User: Which surface of this DUF4279 domain-containing protein from Cupriavidus does my 69-residue minibinder cover?
Target: MKTFCTLHIRSASQDRLPKELFRPSARMRLEFKDCHDQDLRASRARVSKAIGRALREIPRYDWRIASDAFVDGDDIEDHLLWIFHLFPPNARLCDLLAGDFDYWISTFWVGNGTGGGVLLSVKISELLARHKVQLAIGFYLDEIVRKAVEPE
Starting binder: SSDEYYEKQFEEALVEMFNIMSKIIKENPELSKEELEEKIIKEAEKLAPRSLKAFLFFKEYVKKYFKNR

Predicted complex (target, then binder):
Amino acid sequence: MKTFCTLHIRSASQDRLPKELFRPSARMRLEFKDCHDQDLRASRARVSKAIGRALREIPRYDWRIASDAFVDGDDIEDHLLWIFHLFPPNARLCDLLAGDFDYWISTFWVGNGTGGGVLLSVKISELLARHKVQLAIGFYLDEIVRKAVEPE
Amino acid sequence: SSDEYYEKQFEEALVEMFNIMSKIIKENPELSKEELEEKIIKEAEKLAPRSLKAFLFFKEYVKKYFKNR
Repeated sequence: MKTFCTLHIRSASQDRLPKELFRPSARMRLEFKDCHDQDLRASRARVSKAIGRALREIPRYDWRIASDAFVDGDDIEDHLLWIFHLFPPNARLCDLLAGDFDYWISTFWVGNGTGGGVLLSVKISELLARHKVQLAIGFYLDEIVRKAVEPE
Repeated sequence: SSDEYYEKQFEEALVEMFNIMSKIIKENPELSKEELEEKIIKEAEKLAPRSLKAFLFFKEYVKKYFKNR
């Protein structure tokens, strides 16, 4: 089972993040994509053909920071706290990313089909509110694992 | 809305998976379809596990992609 969080930042017009976004001591792997890149445009065309419809437009510039290489374990709170620790202690994302930026945090959590969930502490809820950042919670049942263990 | 968000996320996951598939196919022209599929899944579990889960829901698109190659 794999658990991690990803901070997503997008802009239609800005190809650089603000200098003060991350604290100087922050360690991360910052992934950048220009959605006008030819390989990505080709992949979008293939997907559009495969599903038989036009894809929704996305902003041109996309940054992602995933917690999985930096946080061990499956406690989603540890992953979320790691993300919030990337920013200067007195800063708010809504101030640093004002203007032409979209940003949110996504979660990845896969259950075994027997139950489970995510407990969001008051501390996490306060951090989400302070930074004005949306949390997208994805809960996935591993139907492949469930199907493999079911009697025929 | 939430529905619009997740539908957009599925599209982007498929795009990411097709990008991974394209790279692996180009780099491994000698591998069979079965070997390519295994390598793609292994790399996606490492690089894009969320995108892999979305991709597995749409296995039909994977089969079409390899059939048309």

Model: It lies across a target helix, the arginine-bearing loop that follows, and the neighbouring strands. All structures and binding effects here are computed, so they may be mistaken. Each candidate mutates the incumbent, the best binder so far, and is compared with it.

User: Evaluate E7G+E16Q: better binder, worse binder, or equivalent?

Model: A far worse binder is predicted, with no reliable pose. In the incumbent's first helix, E7 forms salt bridges with target R53 and R56, and E16 with target K33 and R64. Both charges disappear and glycine may loosen the helix, though the blame cannot be divided.

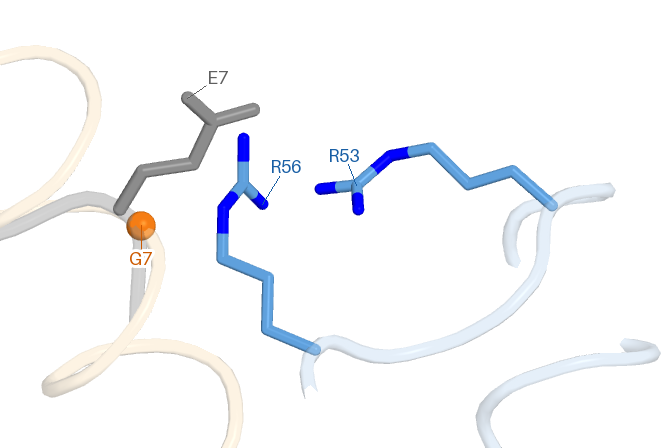
E7G on the earlier pose near target R53 and R56, with the old side chain gray, the new one orange and target residues blue. Dashes in these pictures mark polar contacts in a single prediction; the discussion ignores those that don't recur across predictions.

User: If the binder carried V15E+Y65N, would its binding get stronger?

Model: No, it is predicted to weaken greatly, and its placement becomes uncertain. V15 nestles against target S43, R44 and V47, a snug spot that may suit glutamate poorly. Y65 only grazes target R46, but its replacement could also contribute.

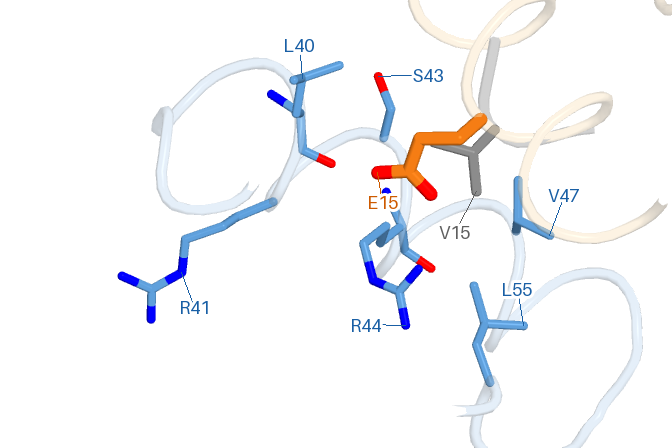
V15E laid onto the earlier pose, near target S43, R44 and V47.

User: Is E60K harmful or helpful to the complex?

Model: Helpful, by prediction, and it becomes the incumbent. Neither side chain at this third-helix position holds a steady target contact. Binder F58 newly meets target I51, but the contacts offer no direct explanation.

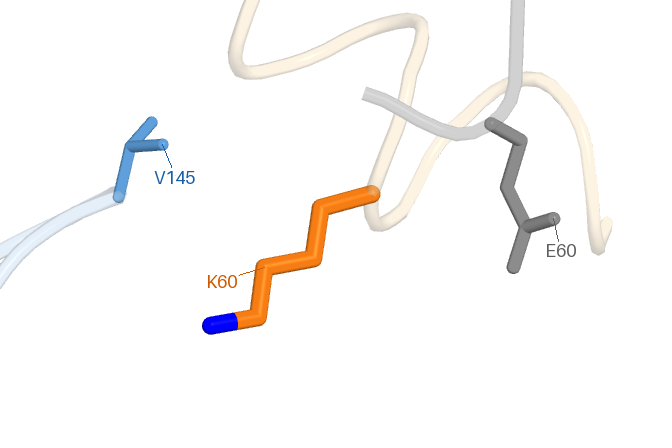
E60K near target V145, with the old binder laid onto the new pose.

User: Will Q9H+P49Y+F57I let the binder engage the target more strongly?

Model: Yes, much more strongly in the model, and all three are carried forward. In the second helix, Y49 rests on target F108, where proline touched target K2, F4 and F108. H9 and I57 make no lasting contact. The pose shifts, and binder E4 replaces E7 in pairing with target R56. This candidate alone cannot apportion credit.

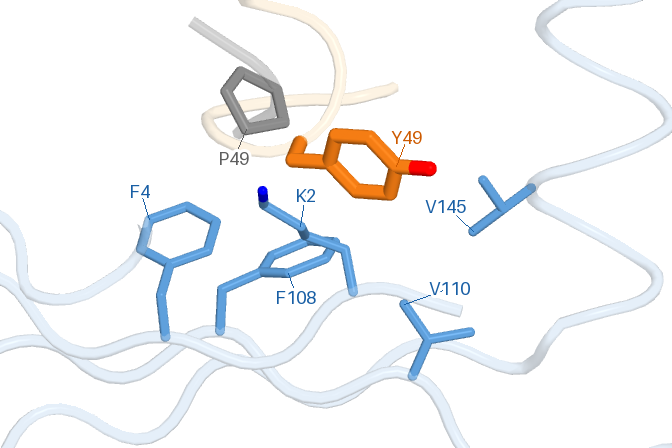
P49Y near target K2, F4 and F108.

User: How does Y49P rate: better, worse, or equivalent?

Model: Far worse, as computed, so tyrosine stays. Proline touches target F4 instead of F108, the pose moves again, and binder Y5 loses its hydrogen bond to target W104. Tyrosine matters in this background, perhaps by anchoring the binder on F108.

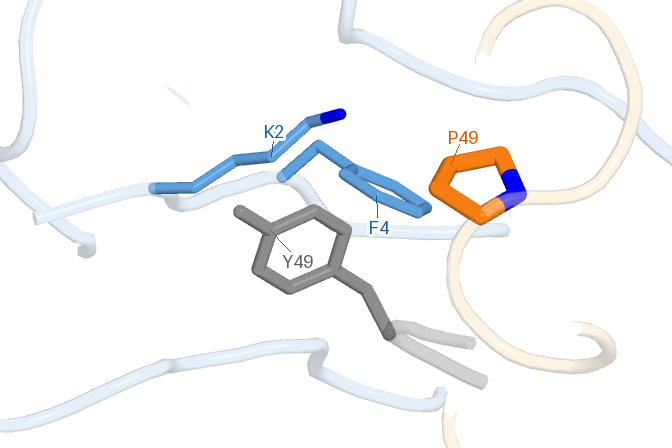
Y49P near target K2 and F4, with the old binder laid onto the new pose.

User: Would F10L+E11K strengthen binding?

Model: No, a large weakening is expected, with no dependable pose. F10 only brushes the target, but E11 bridges target R53 and R56, lies against L55 and hydrogen-bonds to the R56 backbone. Lysine would plausibly repel those arginines, although its effect is not isolated.

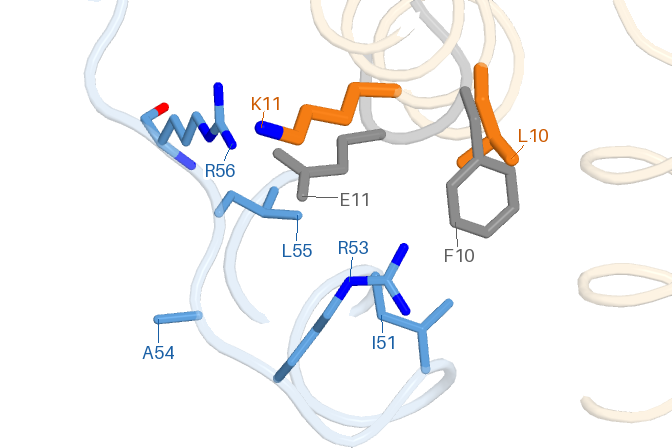
F10L+E11K near target I51, R53, L55 and R56.

User: Does E11V harm or help?

Model: It is predicted to do great harm, again leaving the pose unresolved. Valine can supply neither the salt bridges nor the backbone hydrogen bond. Since even an uncharged replacement fares badly, the target loop seems to need the carboxylate itself.

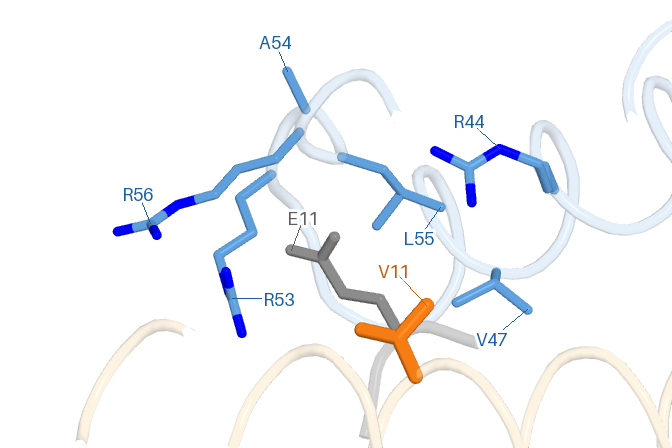
E11V near target R53, L55 and R56.

User: Will E12F+K59P give a tighter grip?

Model: No, the predicted grip is weaker. E12 pairs with target R10 and R64, whereas phenylalanine trades those salt bridges for packing on target C35, I58, D62 and R64. K59 hardly reaches the target, but proline could distort the third helix. Either may be responsible.

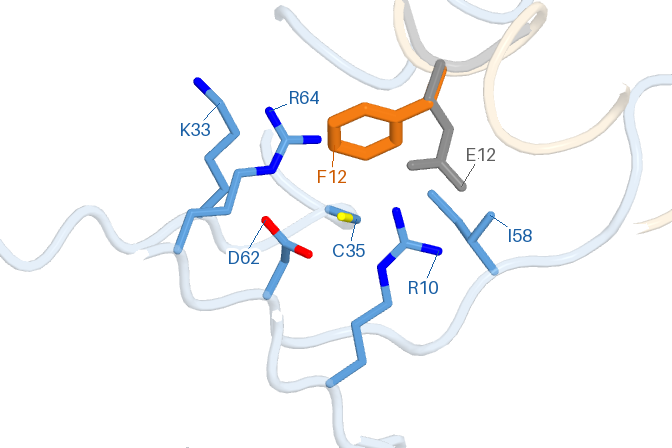
E12F near target R10, C35, I58, D62 and R64.

User: Evaluate A48L+I57F: better, worse, or equivalent?

Model: Better in the prediction, making it the incumbent. Alanine only skimmed target V149, while leucine reaches target F108. The restored F57 covers target A50 and I51, where isoleucine had no steady contact, and binder F10 also meets I51. Fuller hydrophobic packing probably helps, though neither mutation earns the credit alone.

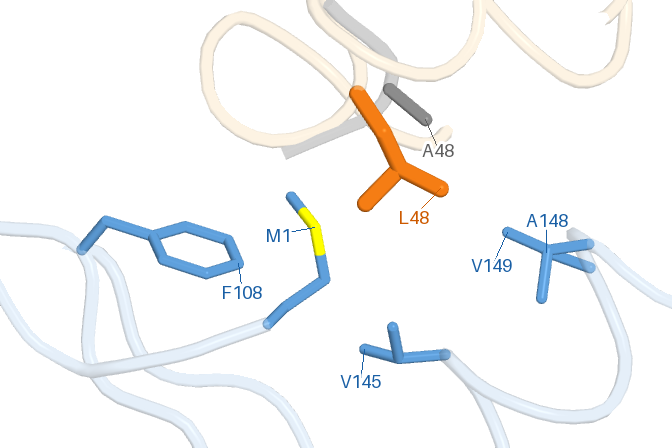
A48L near target F108 and V149.

User: With L14I+F18M, would binding get stronger?

Model: No, it is expected to weaken. Position 14 still touches target V47. M18 keeps target R46 and V47 but exchanges A50 for S43, and binder F10 leaves target I51. Both replacements remain hydrophobic, so shape probably matters along this helix.

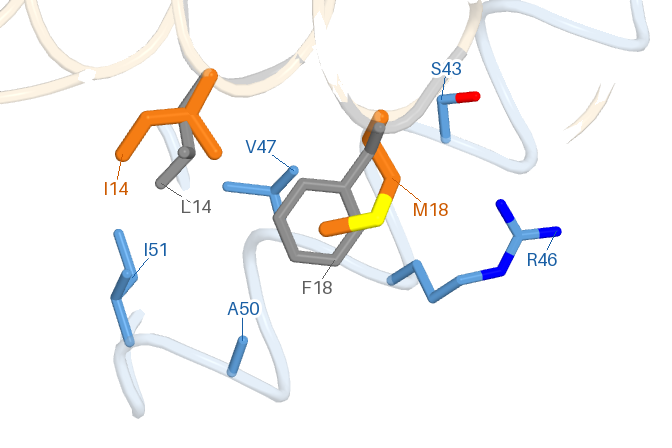
L14I+F18M near target S43, R46, V47 and A50.

User: Is L48E+F55Y harmful or helpful?

Model: Harmful, according to the model. Glutamate gives up leucine's contact with target F108, and Y55 loses phenylalanine's faint touch on target A148 and V149. Binder L52 also comes off target Y140. Added polarity seems ill suited to this nonpolar patch.

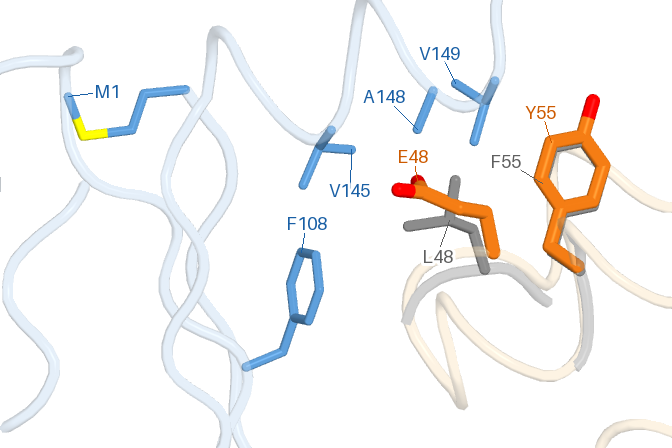
L48E+F55Y near target F108, A148 and V149.

User: Will V15K make the binder engage more strongly?

Model: No, far less strongly by prediction. Lysine keeps target S43 and R44 but swaps V47 for L40. Binder N19 loses a hydrogen bond to target S43, and binder E12 switches from target R10 to R44. A long, charged side chain apparently disrupts a site that valine fits.

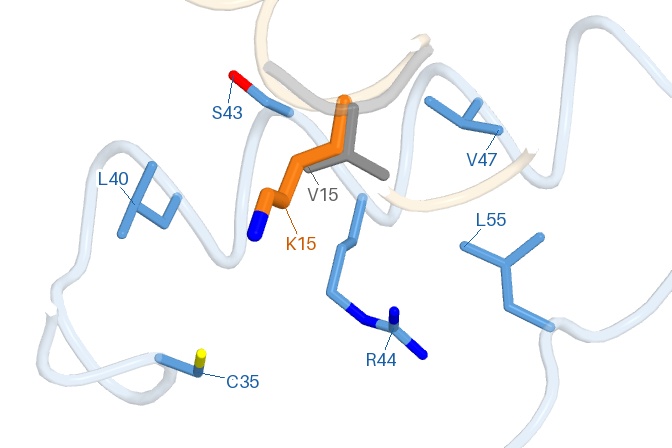
V15K near target L40, S43, R44 and V47.

User: Is K26R better, worse, or equivalent?

Model: Equivalent, as modelled, so the incumbent stands. Arginine forms a salt bridge with target D39, which lysine did not hold. An exposed ion pair at the rim may gain little over contact with water.

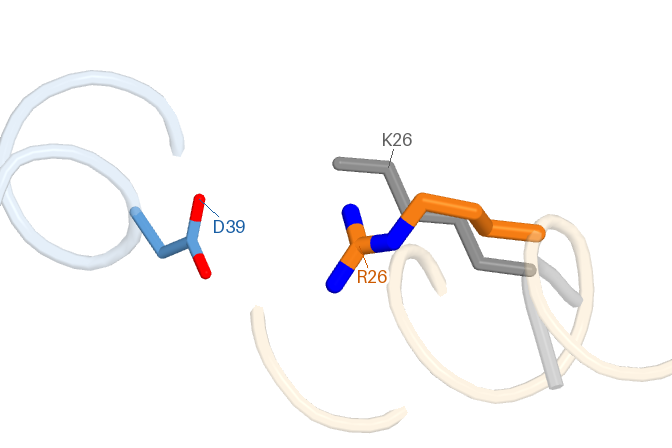
K26R near target D39.

User: If the current incumbent carried Y49P, would binding get stronger?

Model: Yes, it is predicted to strengthen, and proline is carried forward. Both residues now sit against target F4 and F108, so the contacts do not explain the gain. The same mutation was very costly before L48 and F57 were in place. Perhaps their packing makes tyrosine's anchoring unnecessary.

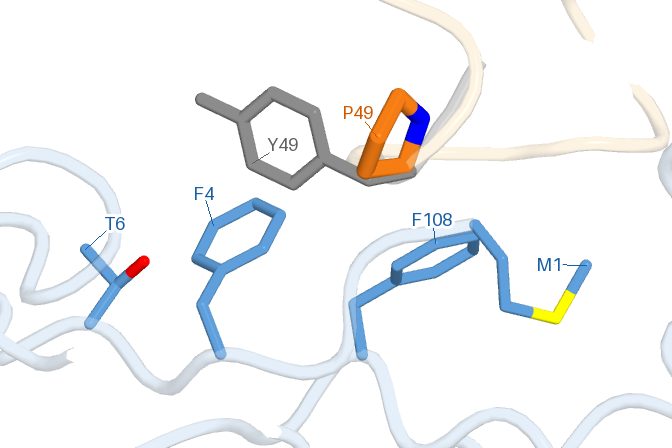
Y49P near target F4 and F108.

User: Does H9Q+L48I harm or help?

Model: Neither; the prediction is roughly neutral, and it is not kept. Glutamine only grazes target W104, which histidine now leans on, and isoleucine touches target M1 instead of F108. Both positions may have some latitude, unless the effects cancel.

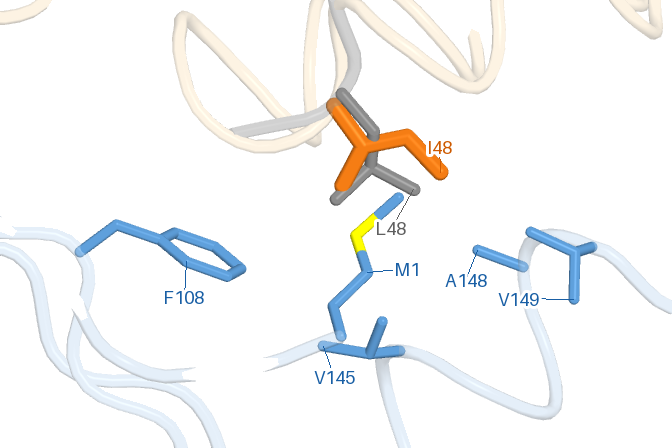
L48I near target M1 and F108.

User: Will L14F+P49V improve engagement?

Model: No, computed engagement is much weaker. F14 adds target I51 to V47, and V49 adds target M1 to F4 and F108. However, binder F10 loses target I51, F57 loses A50, and E11 no longer packs against R53. The larger ring may crowd its neighbours, though valine could share the blame.

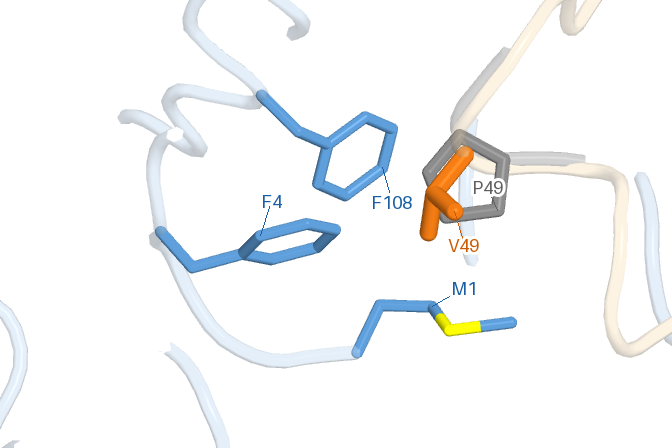
P49V near target M1, F4 and F108.

User: Evaluate V15E+L47A: better, worse, or equivalent?

Model: A worse binder is predicted. Glutamate gains a salt bridge with target R44 but abandons S43 and V47, and binder E16 loses its pairing with target K33. Position 47 has no steady target contact either way. As with lysine, charge at 15 seems a poor substitute for fit, although L47A may contribute.

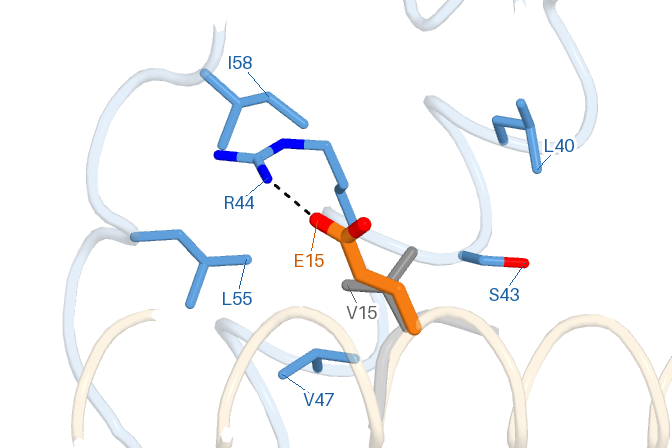
V15E near target S43, R44 and V47.

User: Would N19D make binding stronger?

Model: No, predicted binding stays about the same, so asparagine remains. Aspartate keeps the packing on target L40 and the backbone hydrogen bond to target S43, while the other hydrogen bond to S43 goes. That bond appears dispensable.

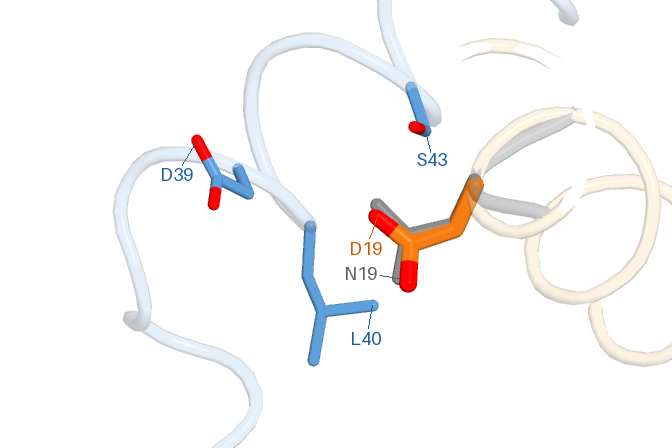
N19D near target D39, L40 and S43.

User: Which design comes out best?

Model: The incumbent carrying Q9H+A48L+E60K, with P49 and F57 back as they began. Its interface is confidently modelled, and its predicted binding is far better than the start's.
Final binder: SSDEYYEKHFEEALVEMFNIMSKIIKENPELSKEELEEKIIKEAEKLLPRSLKAFLFFKKYVKKYFKNR

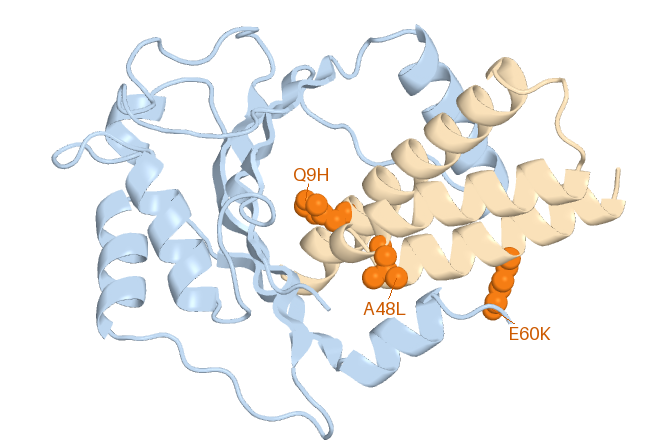
The final complex, with the target pale blue, the binder pale orange and side chains that differ from the start as orange spheres.

User: What does this target want from a binder?

Model: The predictions favor acidic side chains facing its basic residues, above all binder E11 at target R53 and R56. Binder E7, E12 and E16 also form salt bridges, though their value is not isolated.

Along the target helix around V47, A50 and I51, they favor closely fitting hydrophobes: compact V15, with L14, F18 and F57. Near target F4 and F108, they favor a sizeable nonpolar residue at binder 48 and, with L48 and F57 present, proline at 49. Lysine beats glutamate at binder 60 for unclear reasons.

They argue against removing the charge at binder 11, adding charge at 15 and, less certainly, adding charge at 48 or bulk at 14. Extra contacts alone promise little, and a mutation's predicted effect can reverse when its surroundings change.